Designing a minibinder for phage tail protein E

The target is phage tail protein E from Hyphomicrobiales, possibly a single domain of it. The site is mostly helical, and a 65-residue binder lies against it with two helices.

Target sequence: MSKPKSATVTLEFPIEEVDGTPLETPITQLTFRRMKAKDALTMEGIDGKTEAGFALYAALAGVEPAVIAELDTDDLTAITEKVAPLMGKSGEAMLRQAMAKAAAEAAKASGETSSSDSDGKPDAP

Starting binder: SEEEEERKAIALAATAYLYNGRPLFMRLLRKAAEEAGLDPDSEEVKKLEKKAFETMIRTVEENIN

The two are predicted to dock like this:
Amino acid sequence: MSKPKSATVTLEFPIEEVDGTPLETPITQLTFRRMKAKDALTMEGIDGKTEAGFALYAALAGVEPAVIAELDTDDLTAITEKVAPLMGKSGEAMLRQAMAKAAAEAAKASGETSSSDSDGKPDAP
Amino acid sequence: SEEEEERKAIALAATAYLYNGRPLFMRLLRKAAEEAGLDPDSEEVKKLEKKAFETMIRTVEENIN
């Protein structure tokens, strides 16, 4: 039903410094916009998985990646829950497909029998 | 193609999103194992959970060149 255009997350642990430099005003909330096709350009050429993740959230929030790096892990988790619908239909579909495939493989690997309707045969590619 | 580049862009974002959320997704996988009646502290189940997360990553990465 609802497809939010943005999400604002109030930080449980405000950000008071970035890269060791105190902020004049602590950051108490971040507002994330919907992802645009050009946002992937900010992640192109970034080899570190953590750095690519920070670049994504930084682009959506209009801040430097160093700000994202200062987040408490509980706040990062809350943001991750809020960003999923901002990834667009295609992004959500890709994530849903990945979770479904992981669930199917986990069911197959859980030991005794495949959850599929054939004798242990997995989904074909 | 323009469609292929859009799919790559979305896949890059999905991969980044999954890595940002790894602690969350590992916690959700543990909870799912508990609800399925599995022992979440067993090494076999922990290995399945790790493999499930890796499958999530691999699945979205297949959309990147």
């Amino acid at each position: 039903m609802s497809k939010p255009k943005s999400a604002t997350v109030t930080l449980e642990f405000p950000i008071e410094e970035v890269d060791g430099t105190p902020l004049e005003t602590p950051i108490t909330q971040l507002t994330f916009r919907r992802m645009k096709a050009k946002d992937a350009l900010t992640m192109e050429g970034i080899d570190g998985k953590t750095e690519a993740g920070f670049a994504l959230y930084a682009a959506l929030a209009g801040v430097e990646p160093a700000v994202i790096a200062e987040l408490d892990t509980d706040d990062l988790t809350a943001i991750t829950e809020k960003v999923a619908p901002l990834m667009g239909k295609s992004g959500e579909a890709m994530l849903r497909q990945a979770m479904a495939k992981a669930a199917a493989e986990a069911a197959k690997a859980s030991g005794e029998t495949s959850s599929s309707d054939s004798d242990g045969k997995p989904d074909a590619p | 193609s323009e469609e292929e580049e859009e799919r790559k862009a979305i896949a890059l974002a999905a991969t980044a999103y999954l890595y940002n959320g790894r602690p969350l997704f590992m916690r959700l996988l543990r909870k799912a194992a508990e609800e399925a009646g599995l022992d979440p502290d067993s090494e076999e189940v922990k290995k399945l959970e790790k493999k499930a997360f890796e499958t999530m990553i691999r699945t979205v990465e297949e959309n990147i060149n």

All structures and outcomes here are a model's predictions, unverified by experiment. Mutations are always in the binder, and target residues are identified as such. Each candidate is made from the running best and compared with it.

1. Q: Does the Ala14→Val + Asn20→Ile variant hold on to the target more tightly? A: Seemingly yes; its predicted grip tightens. Both positions lie in the first helix. Val14 rests on target Gly91 and Met94, where alanine met Leu95. Ile20 gives up asparagine's hydrogen bond to the backbone of target Gly53, but keeps touching Gly53 and Tyr57 and adds Phe54 and Leu76. This greasy patch probably suits a nonpolar side chain, though neither mutation is tested alone. The pair becomes the running best.

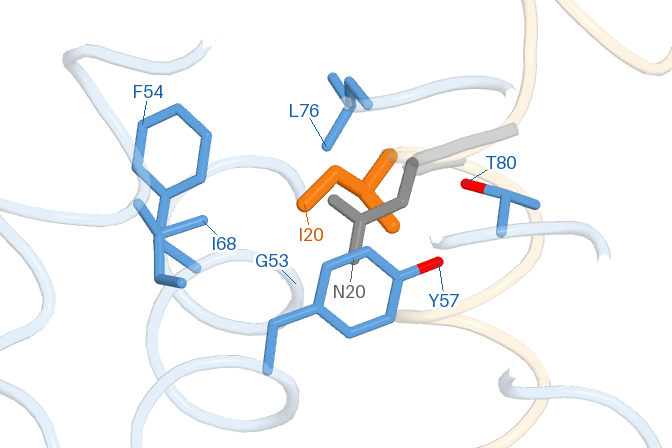
Asn20→Ile beside target Gly53, Phe54, Tyr57 and Leu76, with the old side chain gray, the new one orange and target residues blue. In every panel, a dashed line is a polar contact in that particular model; the description keeps to bonds found in a majority of the models.

2. Q: How does Glu5→Ala + Tyr19→Leu + Phe25→Leu affect complex formation? A: It is predicted to be strongly disfavoured. Ala5 removes a like-charge pairing with target Glu44, and Leu19 still touches target Lys49. However, Leu25 loses phenylalanine's contact with target Leu95, and binder Tyr17 slips off target Tyr57 and Val83. Lost packing may outweigh the electrostatic relief.

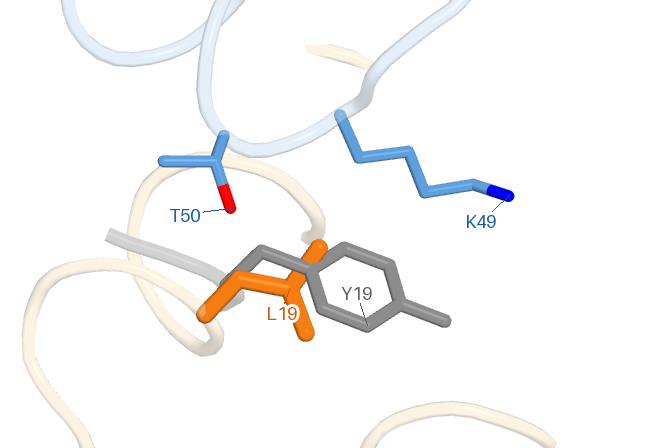
Tyr19→Leu beside target Lys49 and Thr50.

3. Q: Does Ala11→Thr + Leu24→Asn + Val60→Gln sacrifice binding strength? A: Yes, predicted strength falls sharply. Previously, Ala11 sat on target Met94, Leu24 lay against target Thr77, Thr80 and Glu81, and Val60, in the second helix, grazed target Met94 and Ala98. The model cannot place this variant reliably, so its contacts are unknown. Making all these nonpolar positions polar may be the cause.

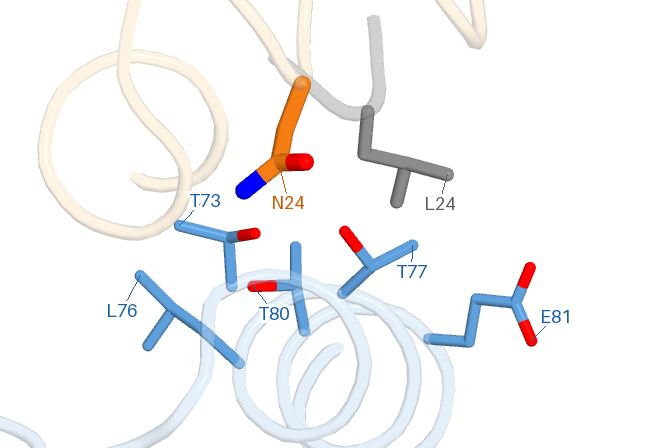
Leu24→Asn, overlaid on the earlier design's pose, near target Thr77, Thr80 and Glu81.

4. Q: Does the Val14→Met + Tyr17→Val variant grip more tightly? A: Seemingly not; its predicted grip loosens greatly. Met14 adds target Met87 and Leu95 to valine's contacts. But Tyr17 had spanned target Tyr57, Thr80, Val83, Ala84 and Met87, hydrogen-bonding to the Thr80 backbone, and Val17 only skims that surface. Valine is probably too short to fill the space.

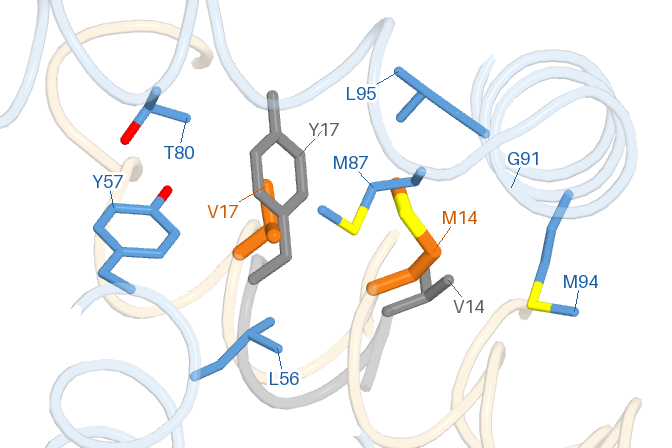
Tyr17→Val + Val14→Met near target Tyr57, Thr80, Met87, Gly91 and Met94.

5. Q: What does Glu5→Arg + Leu12→Arg + Leu24→Tyr do to complex formation? A: It is predicted to be favoured. Arg5 replaces the like-charge pairing with a salt bridge to target Glu44 and also leans on target Leu41. Arg12 only brushes Glu44, where leucine had packed against it and target Met43. Tyr24 keeps leucine's partners, and binder Tyr17 gains a hydrogen bond to the backbone of target Ala84. The charge reversal is a plausible contributor, but is not isolated. All three mutations enter the running best.

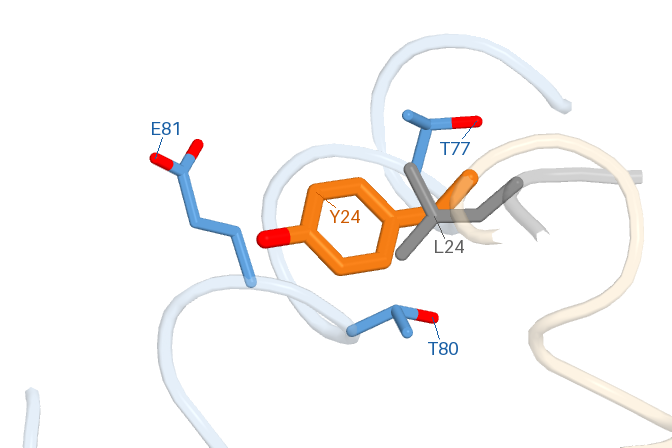
Leu24→Tyr beside target Thr77, Thr80 and Glu81.

6. Q: Does Glu6→Leu + Tyr19→Glu + Lys51→Arg cost binding strength? A: No, predicted strength is about the same. Leu6 settles onto target Ala37, which glutamate only grazed. Glu19 touches target Lys49 as tyrosine did, with no salt bridge despite the opposite charges. Position 51 stays clear of the target. The running best is unchanged.

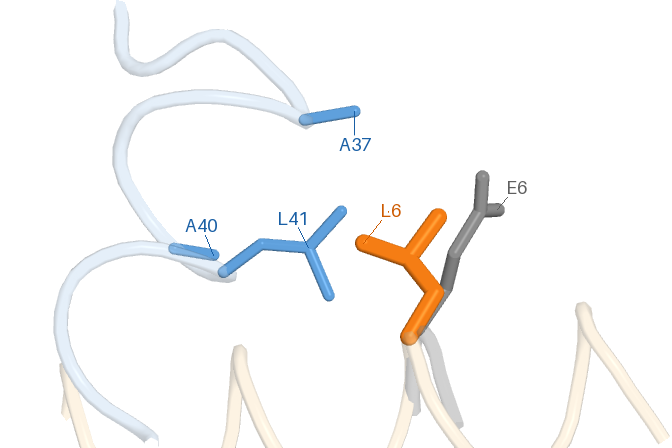
Glu6→Leu near target Ala37, Ala40 and Leu41.

7. Q: Does the Glu6→Thr + Tyr17→Asn + Leu48→Phe variant hold on more tightly? A: Seemingly not; the modelled grip is far weaker. Thr6 remains marginal, and Phe48 finds target Ala106. Asn17 hydrogen-bonds to target Tyr57 but gives up tyrosine's broad packing and backbone hydrogen bonds, which a small polar group probably cannot make up for.

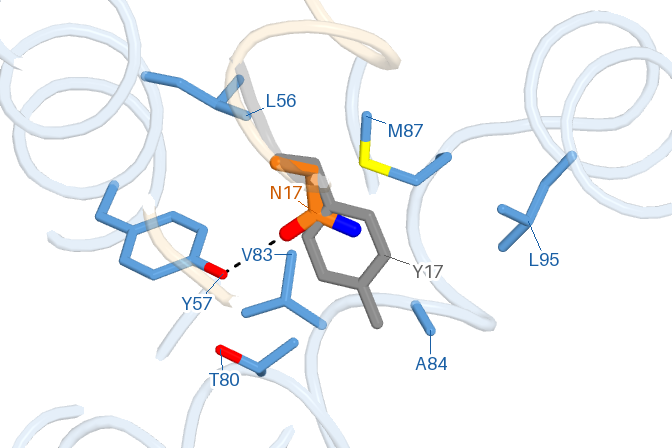
Tyr17→Asn near target Tyr57, Thr80, Val83, Ala84 and Met87.

8. Q: What is the effect of Ile10→Phe + Thr59→Trp on complex formation? A: It is predicted to be heavily disfavoured. Phe10 adds target Gly91 to isoleucine's Met35, Ser90 and Met94. Trp59 adds target Met94 and Lys101 to threonine's Gln97 and Ala98, while binder Asn63 loses Met94. The contacts do not readily explain the drop, though the two large rings may crowd this region.

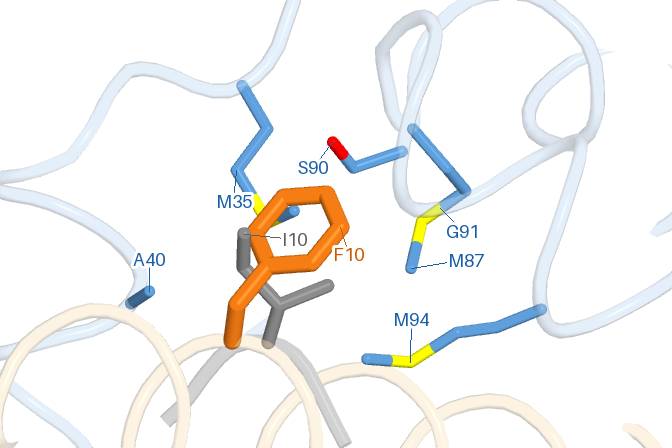
Ile10→Phe near target Met35, Ser90, Gly91 and Met94.

9. Q: Does Ala9→Asp + Ala11→Val + Ala13→Glu sacrifice binding strength? A: Yes, predicted strength declines. Asp9 keeps target Ala40 but loses Leu41, and Val11 stays on target Met94. Glu13 keeps target Met35, adds Met43 and hydrogen-bonds to the Ala40 backbone. Binder Arg5 loses its packing. Placing acids against this largely nonpolar surface may cost more than the new bond returns.

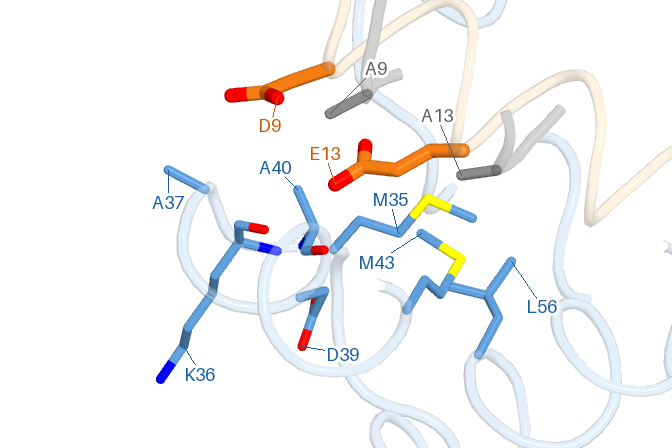
Ala13→Glu + Ala9→Asp near target Met35, Ala40 and Met43.

10. Q: Does the Arg7→His + Ala13→Arg variant hold the target more firmly? A: Seemingly not; its predicted hold loosens. Position 7 just skims target Met94 either way. Arg13 touches target Met35 as alanine did, but binder Arg5 and Ala9 lose packing around target Ala40, Leu41 and Glu44. A long, charged residue at 13, of either sign, may unsettle this end of the helix.

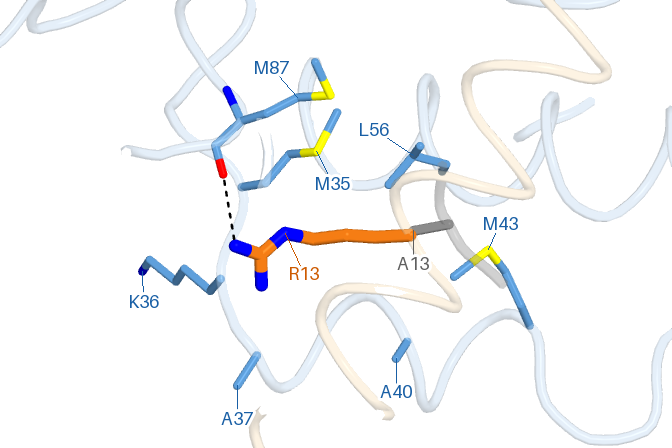
Ala13→Arg near target Met35, Ala40 and Met43.

11. Q: How does complex formation respond to Tyr17→Asn + Ile20→Gly + Gly21→Lys? A: It is predicted to be strongly disfavoured. Asn17 hydrogen-bonds to target Tyr57 and the Thr80 backbone, but of tyrosine's packing only Met87 remains. Gly20 all but vacates isoleucine's patch, and binder Arg5 loses its salt bridge. Lys21 gains packing on target Thr80, apparently too little to compensate.

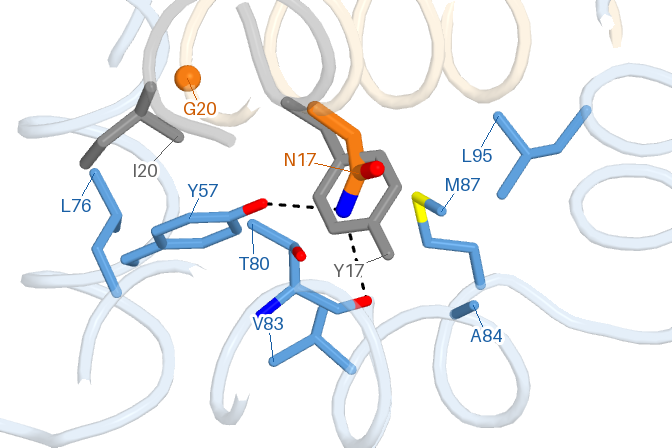
Tyr17→Asn + Ile20→Gly near target Tyr57, Leu76, Thr80 and Met87.

12. Q: Does Tyr24→Phe + Pro40→Ala give up binding strength? A: No, predicted strength is essentially preserved. Phe24 covers target Thr77, Thr80 and Glu81 just as tyrosine does, suggesting that the hydroxyl is dispensable. Binder position 40, in a loop, makes no lasting contact either way. The running best stays.

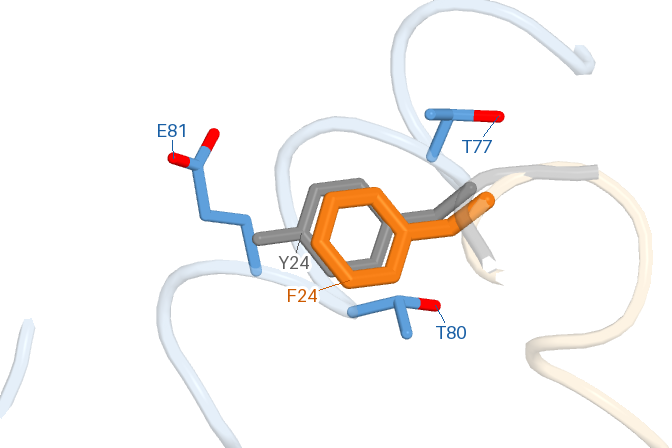
Tyr24→Phe beside target Thr77, Thr80 and Glu81.

13. Q: Does the Tyr17→His + Ile20→Val + Thr55→Ile variant cling more tightly? A: Seemingly not; its predicted grip slackens. His17 hydrogen-bonds to target Tyr57 and still packs against Thr80, Val83 and Met87, but lacks tyrosine's backbone bonds. Val20 keeps isoleucine's partners. Ile55, in the second helix, retains threonine's packing but cannot hydrogen-bond to target Glu105. The lost bonds could account for the decline.

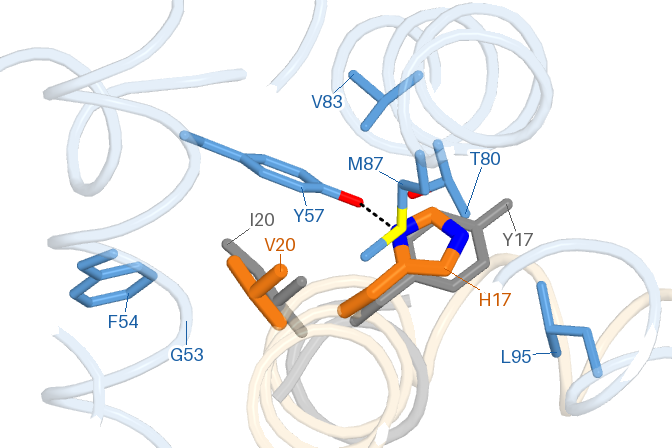
Tyr17→His + Ile20→Val near target Phe54, Tyr57, Thr80, Val83 and Met87.

14. Q: What does Arg5→Glu + Ala11→Gln mean for complex formation? A: It is predicted to be disfavoured. Glu5 forfeits the salt bridge to target Glu44 and hardly reaches Leu41. Gln11 stays on target Met94, while binder Asn63 loses it. This fits a preference for positive charge at 5, though Gln11 may share the blame.

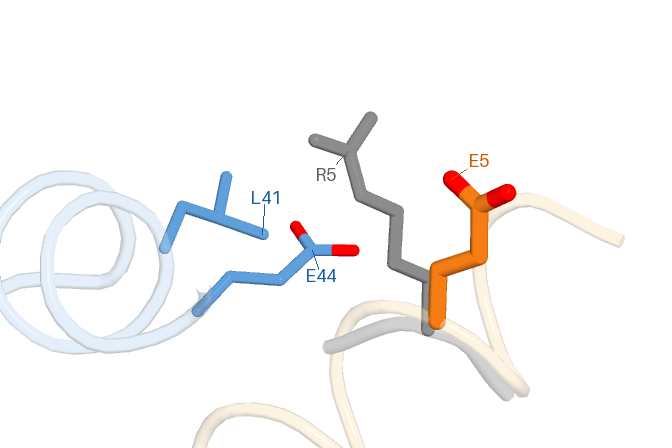
Arg5→Glu beside target Leu41 and Glu44.

15. Q: Does Tyr17→His + Tyr19→Glu + Tyr24→Phe sacrifice binding strength? A: Yes, computed strength drops. His17 keeps much of tyrosine's packing but again trades the backbone hydrogen bonds for one to target Tyr57. Glu19 stays on target Lys49, and Phe24 loses target Thr77. Since Glu19 and Phe24 each appeared in a neutral candidate, His17 is the likeliest cause.

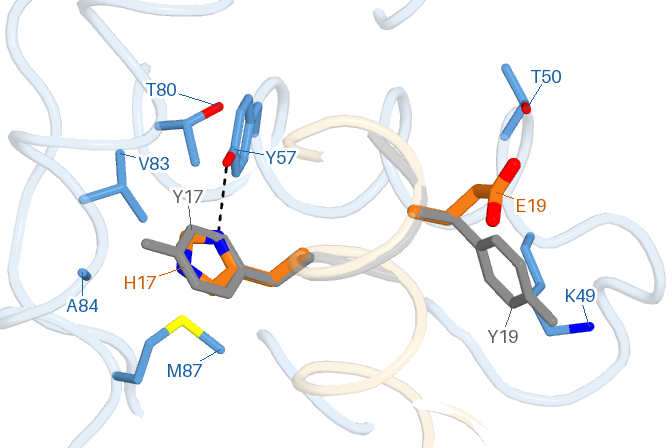
Tyr17→His + Tyr19→Glu near target Lys49, Tyr57, Thr80 and Ala84.

16. Q: Does the Ile10→Thr + Val14→Thr + Ile20→Ala variant hold on more tightly? A: Seemingly not; its predicted grip is much looser. Thr10 loses target Met35, Thr14 only brushes target Gly91 and Met94, and Ala20 no longer reaches target Phe54 or Leu76. Binder Arg5 loses its salt bridge too. Thinning the helix's hydrophobic face probably explains the fall.

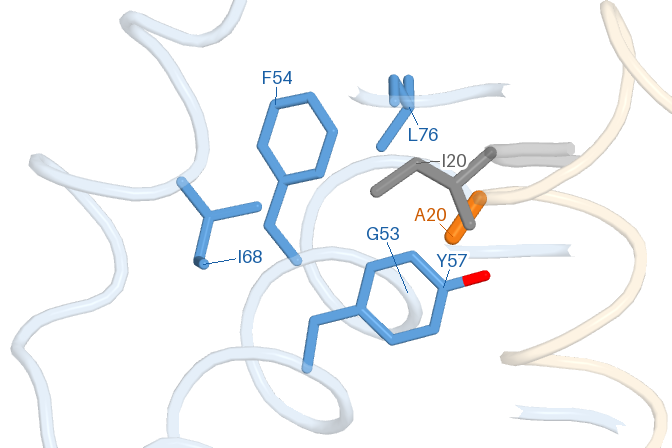
Ile20→Ala near target Gly53, Phe54, Tyr57 and Leu76.

The best design overall is candidate 5, carrying Glu5→Arg + Leu12→Arg + Ala14→Val + Asn20→Ile + Leu24→Tyr. It is predicted to bind far better than the starting binder, with a confidently modelled interface.

Final binder: SEEERERKAIARAVTAYLYIGRPYFMRLLRKAAEEAGLDPDSEEVKKLEKKAFETMIRTVEENIN

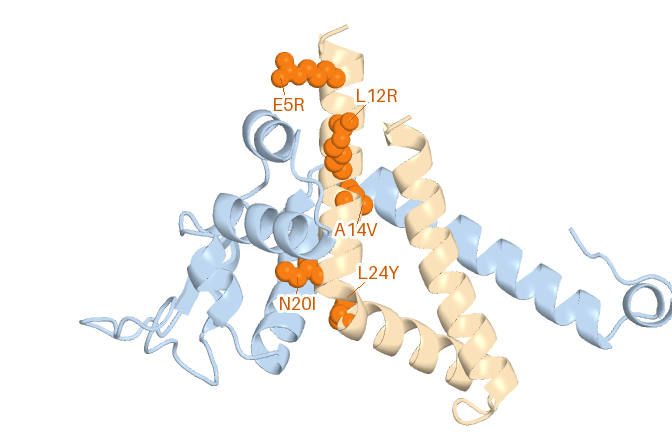
The whole final complex, with the target pale blue, the binder pale orange and side chains that differ from the start as orange spheres.

What does this target want? Mutations were always tested in groups, so preferences at single positions are inferences. The predictions favour a first helix centred on Tyr17, whose ring packs between target Tyr57 and Met87 and which hydrogen-bonds to the target backbone. Around it they favour branched hydrophobic residues at 10, 14 and 20, an aromatic ring at 24, Phe25 against target Leu95, and Arg5 opposite target Glu44. In the second helix, the best design keeps Thr55 and Arg58 paired with target Glu105, and Met56 and Thr59 against target Ala98. Binder positions 6, 19, 40 and 51 appear more tolerant.

The predictions argue against smaller side chains at 17, stripping position 20 to alanine or glycine, and making the hydrophobic face polar. They also discourage charges in place of Ala9 and Ala13, and large rings at 10 and 59 together, even though these add contacts.